# Mutating a minibinder against a putative Escherichia coli transcriptional regulator

The target is a putative transcriptional regulator from Escherichia coli, possibly just one domain of it.

Target sequence: MKKIAILITDDISAFHLSVPLAIFADIIPDHSLFNVVLCSVQGKTIKTSHGMHITPEYDLSVLRTADMVIVPFWPSPDIVPEPQLTEALREAAQHNATIVGLCLGAYALAYSGLLDARNASTHWLYESDFQSRFPNTHLDMNALYVADDNIITSAGTGAGMDCCLYLVRSCTGAILPIR

Starting binder: SPESFFNIVLKYRKKMLIVAGGRSELTQVAGDMLEKATAKIEKEGVKKYSDEEIEKYFEDVFEDYLKKVEEILSN

Computed backbone of the complex, before any changes:
Amino acid sequence: MKKIAILITDDISAFHLSVPLAIFADIIPDHSLFNVVLCSVQGKTIKTSHGMHITPEYDLSVLRTADMVIVPFWPSPDIVPEPQLTEALREAAQHNATIVGLCLGAYALAYSGLLDARNASTHWLYESDFQSRFPNTHLDMNALYVADDNIITSAGTGAGMDCCLYLVRSCTGAILPIR
Amino acid sequence: SPESFFNIVLKYRKKMLIVAGGRSELTQVAGDMLEKATAKIEKEGVKKYSDEEIEKYFEDVFEDYLKKVEEILSN
Repeated sequence: MKKIAILITDDISAFHLSVPLAIFADIIPDHSLFNVVLCSVQGKTIKTSHGMHITPEYDLSVLRTADMVIVPFWPSPDIVPEPQLTEALREAAQHNATIVGLCLGAYALAYSGLLDARNASTHWLYESDFQSRFPNTHLDMNALYVADDNIITSAGTGAGMDCCLYLVRSCTGAILPIR
Repeated sequence: SPESFFNIVLKYRKKMLIVAGGRSELTQVAGDMLEKATAKIEKEGVKKYSDEEIEKYFEDVFEDYLKKVEEILSN
């Protein structure tokens, strides 16, 4: 059983949060495949952009034992992650967890140094900004998602859903039925 | 309510993913339509609408998605 840790942050939209939850927790009926958990910096309660309050079960310590870490959202290109988040993401990557940045979540990976000299993708509207901030990242804006070793990034909108479906196939080695 | 809205978004994402059946073009259309529908309700404010109005709105979005799927598969 794979432990999938989803990082939640203030202002996450219902759209972005529902992507990994729908695929890893909701659409896959066999709970023996995935253990999906939520985390936030210091385990703090977050407020979604539509007004829901979520107190996650975990703080960032869960990233040390997760098989996959998903950053489904990032509030803005100019917001730099807290050092404890970048440190936790780097540590997880060093322990061979799969690190996933969906859409603007790629910014959190980039700020952590995880995309240095790697191929990556992000939201198409942010290509120029991303390239100016992280000139060592090799953006592929023609791909829905990019897997570079254990670091995976996706473009925006529906690309995050395709990325998560790819990740399910990678974990299971098979096409899973959708219920 | 905000909780009901989130559950409705999850419900209709699952419905669209079942229809898409792993086909990337259909998944992309689903993502685009769902993102726009979700953003519209969030921008206007979830509390402006009853849960029943939100559910009806997403059911209509899903019906439009099915029409687009039919067009894509016909060509």

All structures and binding effects here are computed rather than measured, so they may be mistaken.

## Trial 1: Q28K

Is Q28K harmful or helpful to the complex with the target?

Prediction: Harmful. Gln28, in the binder's second helix, hydrogen-bonds to the target's Asp162 and the backbone of Gly158 and Ala159. Lysine keeps only a contact with target Leu144. A new bond from binder Asp32 to target Thr157 apparently cannot replace the network made by glutamine's amide.

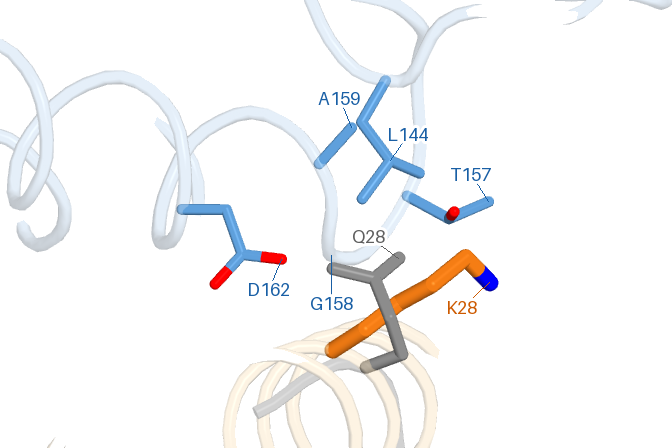
Q28K with target Leu144, Thr157, Gly158, Ala159 and Asp162 in blue, the old side chain in gray and the new one in orange. Each close-up shows one of several predicted models, with close polar atoms joined by dashes; a bond that most other predictions lack is treated as absent in the text.

## Trial 2: T38S

Where does T38S stand relative to the current lead in binding the target?

Prediction: Ahead, so Ser38 is carried forward. Thr38, in the binder's second helix, rests against target Ala14 and Phe15, whereas serine only grazes Phe15. Removing a methyl group may relieve crowding, though the contacts alone do not explain the gain.

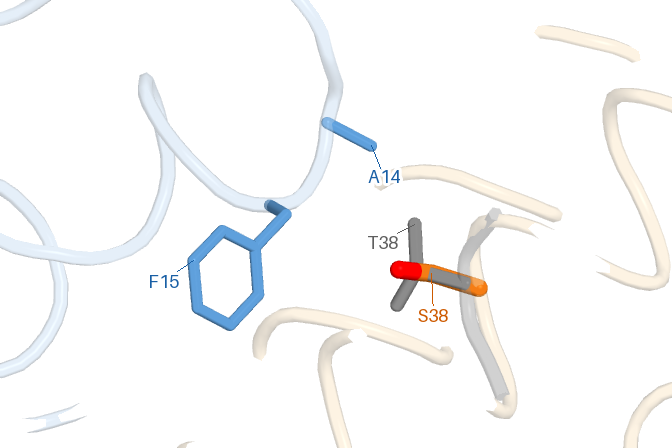
T38S with target Ala14 and Phe15.

## Trial 3: E3I

Does E3I outperform the current lead at binding?

Prediction: No, it underperforms. Glu3, near the start of the binder's first helix, lies against target Met52, and so does isoleucine. A nonpolar partner might seem to suit methionine, but the unchanged contact leaves the loss unexplained.

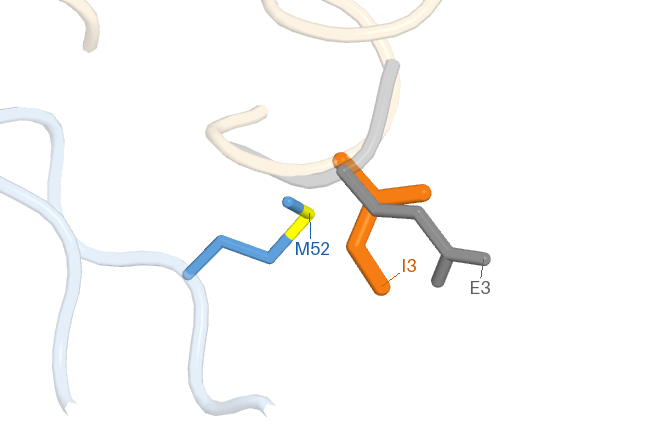
E3I with target Met52.

## Trial 4: G31I

G31I: keep or toss, binding-wise?

Prediction: Toss; binding worsens greatly. Gly31, in the binder's second helix, just skims target Phe15 and Gly158. With isoleucine, the complex cannot be modelled reliably. The helix probably approaches too closely here to admit a branched side chain.

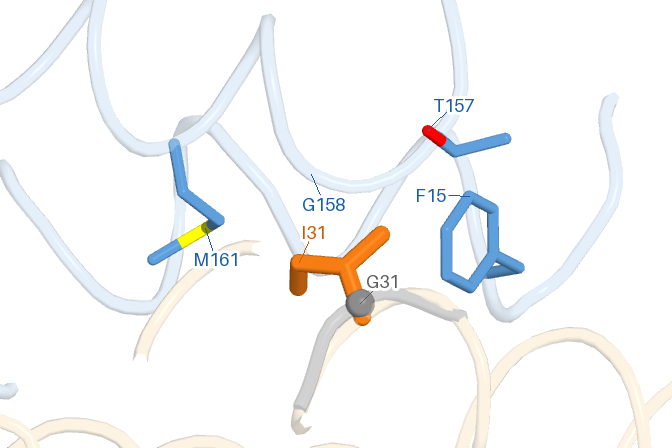
G31I laid onto the earlier design's pose, with target Phe15, Thr157, Gly158 and Met161.

## Trial 5: T27I

Does T27I harm or help the complex?

Prediction: It helps, and Ile27 joins Ser38 in the current lead. Both threonine and isoleucine sit against target Met161 and Asp162 from the binder's second helix. Threonine's hydroxyl makes no hydrogen bond to the target, so replacing it with hydrocarbon plausibly suits the methionine at little cost.

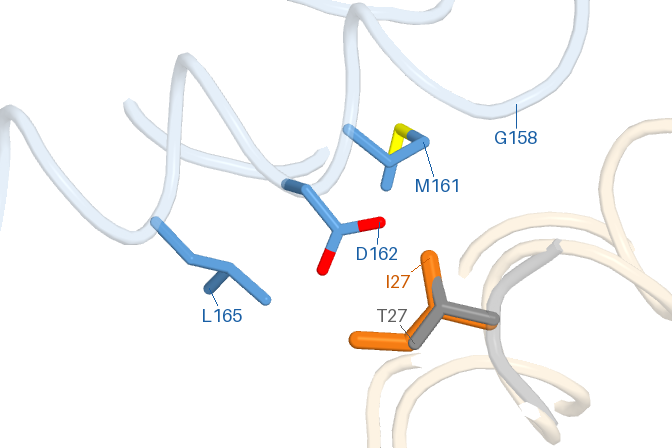
T27I with target Gly158, Met161, Asp162 and Leu165.

## Trial 6: F6M

How does F6M compare with the current lead in binding?

Prediction: It falls far behind. Phe6, in the binder's first helix, covers target Ala14, Leu17, Ser18, Leu21 and Met52, a largely nonpolar patch. Methionine trades Leu21 for His50, and binder Lys14 leaves target Ala22. Methionine's flexibility may be costly, but these modest shifts hardly account for so large a drop.

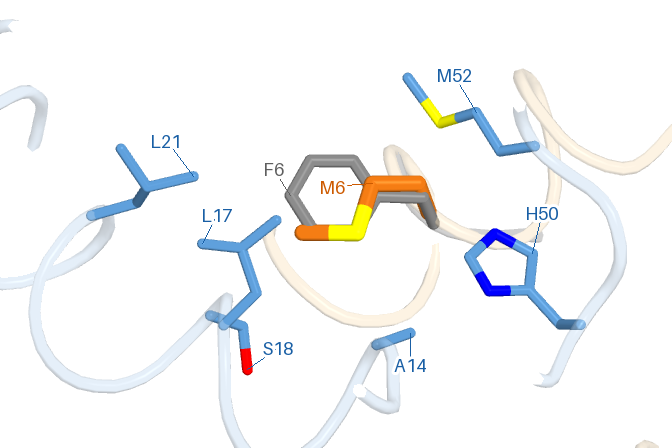
F6M with target Ala14, Leu17, Ser18, Leu21, His50 and Met52.

## Trial 7: E35K

Does E35K bind better than the current lead?

Prediction: No, it does far worse. Glu35, in the binder's second helix, touches target Phe15 and hydrogen-bonds to Thr157. The lysine variant yields no trustworthy arrangement of the complex, so its contacts are unknown. A long, positively charged side chain may be unwelcome here.

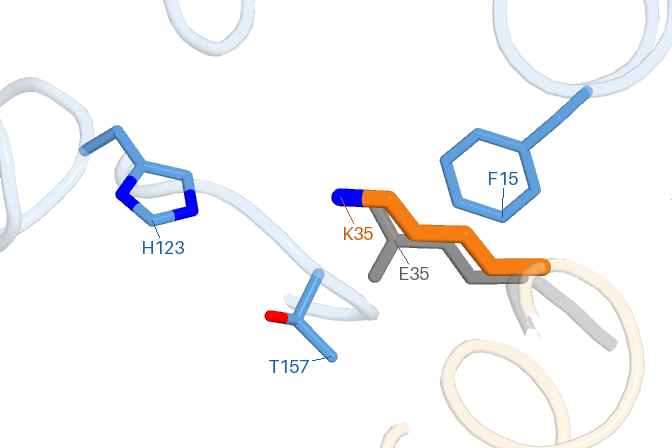
E35K with target Phe15, His123 and Thr157.

## Trial 8: F5R

For binding, should we keep or toss F5R?

Prediction: Toss; binding weakens. Phe5, in the binder's first helix, lies against target Ala14 and His50. Arginine loses Ala14 and only brushes His50. A flat aromatic ring likely fits between these residues better than a flexible, charged chain.

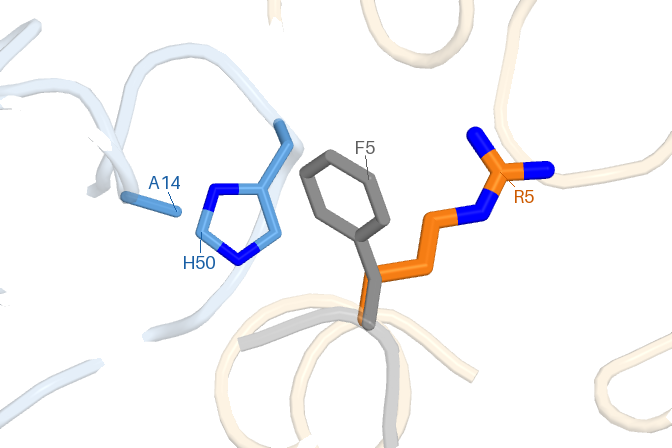
F5R with target Ala14 and His50.

## Trial 9: F5L

Is F5L harmful or helpful to the complex?

Prediction: Very harmful. Leucine preserves the nonpolar character of binder Phe5 and its contact with target His50, but it too loses Ala14. This suggests that the ring's reach and shape matter beyond simple hydrophobicity. Why leucine fares worse than arginine is unclear from the contacts.

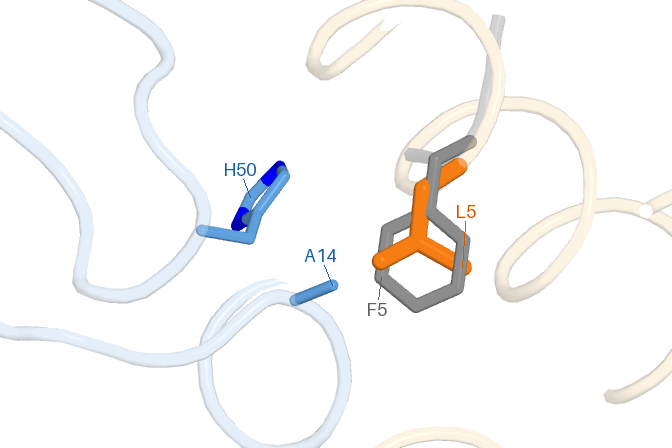
F5L with target Ala14 and His50.

## Trial 10: E3Y

Where does E3Y place against the current lead in binding?

Prediction: Far behind. Tyrosine retains binder Glu3's contact with target Met52 and even adds a hydrogen bond to the backbone of His53, so the contacts offer no explanation. Isoleucine and tyrosine both remove a negative charge, which may matter through longer-range attraction or by stabilizing the start of the helix.

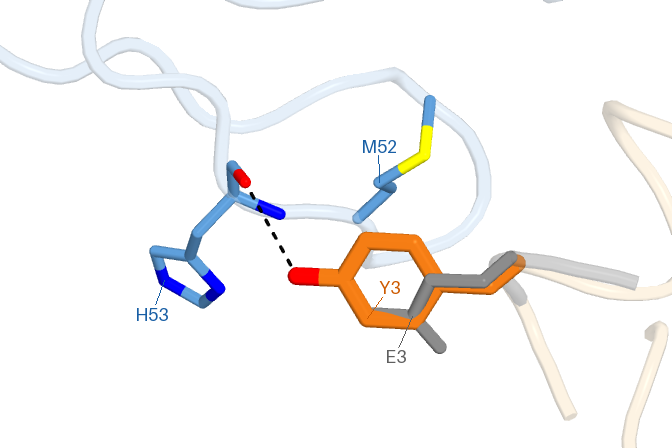
E3Y with target Met52 and His53.

## Trial 11: R13L

Does R13L outperform the current lead at binding?

Prediction: Yes, and Leu13 is carried forward with Ile27 and Ser38. Arg13, in the binder's first helix, hydrogen-bonds to target Ser18 and the Phe15 backbone. Leucine gives up those bonds and contact with Phe15 and Ala22, but stays against Ser18, Val19 and Met161. This mostly nonpolar site probably prefers hydrocarbon to a partly buried charge. Binder Glu42 also gains a bond to the target's Ala14 backbone, which may contribute.

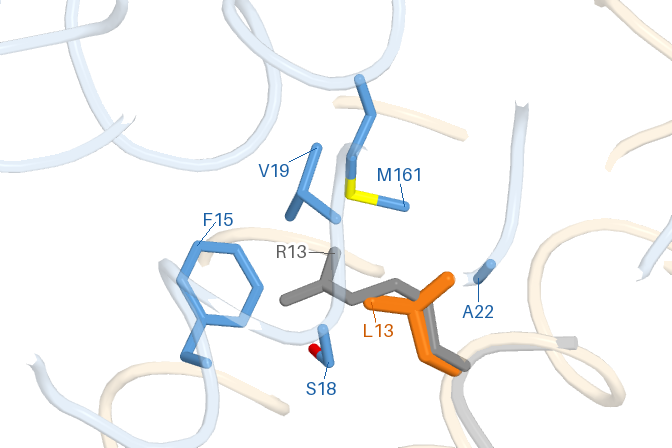
R13L with target Phe15, Ser18, Val19, Ala22 and Met161.

## Trial 12: E35P

E35P: keep or toss, as far as binding goes?

Prediction: Either; binding is about unchanged, and Glu35 stays. Like glutamate in the current lead, proline touches target Phe15 and Thr157. The backbone of binder Gly31 gains a bond to Thr157, while binder Glu42 loses one to target His50. A negative charge thus seems dispensable, pointing to lysine itself as the earlier problem.

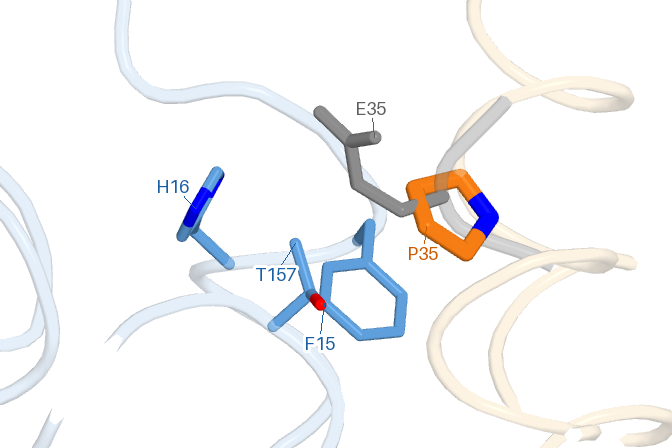
E35P with target Phe15, His16 and Thr157.

## Trial 13: E42R

Does E42R help or harm the complex?

Prediction: Neither; it is roughly neutral, so Glu42 remains. From the binder's second helix, glutamate hydrogen-bonds to target Ser49, His50 and the Ala14 backbone. Arginine merely leans on Ser49 and His50. The bonds may be worth little net energy, or new contacts from binder Leu13 and Leu17 to target Phe15 and Ile27, respectively, may compensate.

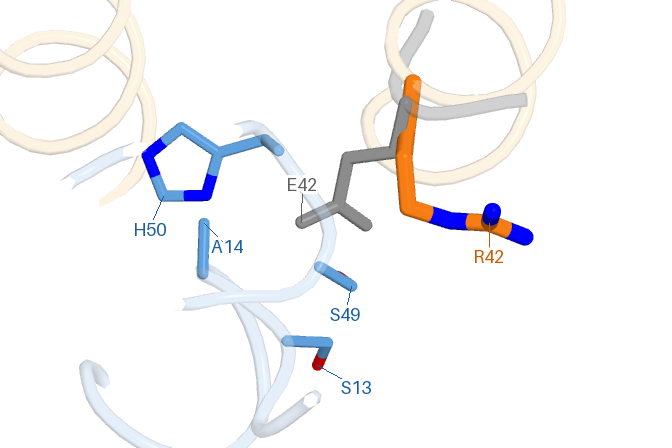
E42R with target Ser13, Ala14, Ser49 and His50.

## Trial 14: F6Y

Where does F6Y stand relative to the current lead in binding?

Prediction: About level, and the current lead stands. Tyrosine keeps binder Phe6's contacts except target Leu21, while binder Pro2 loses its backbone hydrogen bond to target His50. The patch appears to accept a ring with an added hydroxyl.

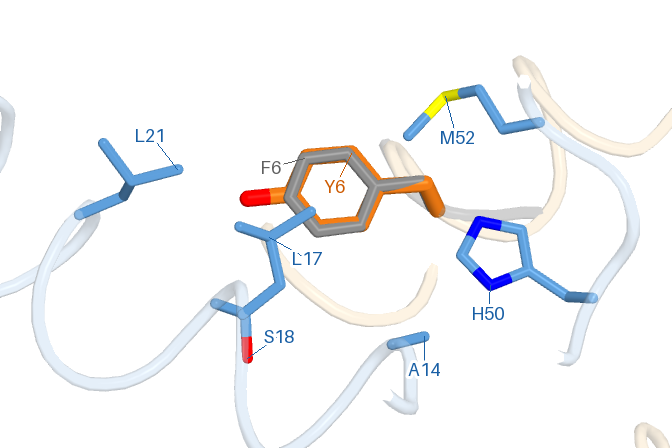
F6Y with target Ala14, Leu17, Ser18, Leu21, His50 and Met52.

## Trial 15: F6L

Does F6L beat the current lead at binding?

Prediction: No, they perform alike, and Phe6 stays. Leucine holds target Ala14, Leu17 and Met52 but lets go of Ser18, Leu21 and His50. Neither an aromatic ring nor contact with Leu21 seems essential. Methionine's poor showing may reflect its flexibility or the earlier design, which still had Arg13.

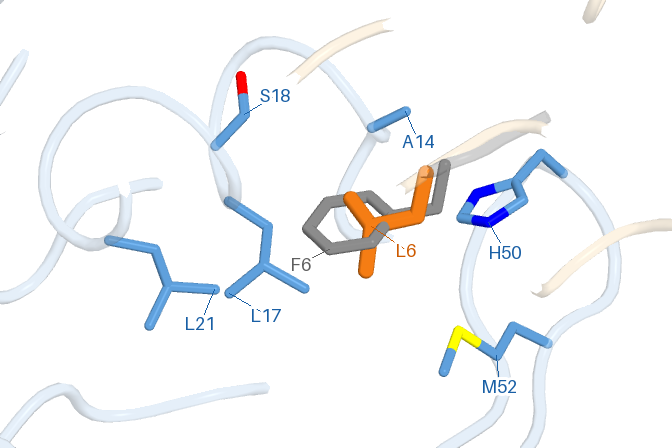
F6L with target Ala14, Leu17, Ser18, Leu21, His50 and Met52.

## Trial 16: L10S

Keep or toss L10S, binding-wise?

Prediction: Either; binding hardly changes, and Leu10 is retained. In the binder's first helix, leucine rests on target Ser18 and Ala22, while serine makes only glancing contact with these and Asp26. Binder Gln28 also loses its bond to target Asp162. Leu10 may contribute little, and Gln28's bonds to the target backbone may be its more valuable ones.

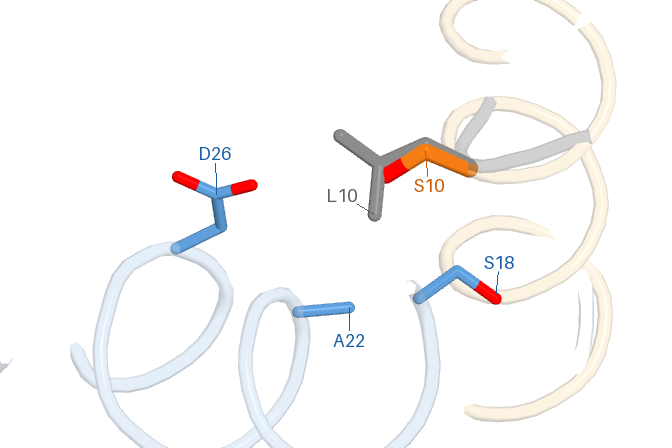
L10S with target Ser18, Ala22 and Asp26.

## What does this target want from a binder?

The best design combines T38S, T27I and R13L. It is predicted to bind far better than the starting binder, with a confidently modelled interface.

Final binder: SPESFFNIVLKYLKKMLIVAGGRSELIQVAGDMLEKASAKIEKEGVKKYSDEEIEKYFEDVFEDYLKKVEEILSN

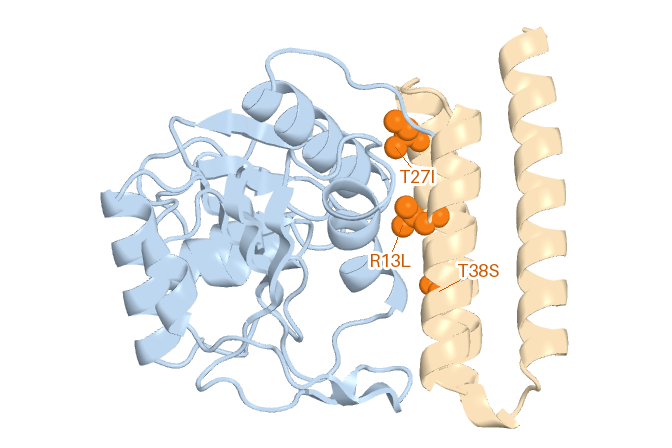
The final complex, with the target in pale blue, the binder in pale orange and the side chains that differ from the start as orange spheres.

The predictions favor nonpolar side chains around the target's Met161, supplied by binder Leu13 and Ile27. Beside these, they favor Gln28 bonding to the target backbone at Gly158 and Ala159. Near target Phe15, small residues do best: glycine at binder position 31 and serine at 38.

At the start of the binder's first helix, the predictions favor Glu3 and an aromatic Phe5 spanning target Ala14 and His50. Position 6 covers the patch around target Leu17 and Met52 about equally well with phenylalanine, tyrosine or leucine. Binder positions 10 and 42 look more forgiving, accepting serine and arginine respectively, and position 35 tolerates proline.

The predictions argue against lysine at binder positions 28 or 35, bulk at 31, methionine at 6, arginine or leucine at 5, and isoleucine or tyrosine at 3. Hydrogen bonds alone are a poor guide: Tyr3 adds one and is predicted to bind far worse, while Leu13 gives up arginine's and is predicted to bind better.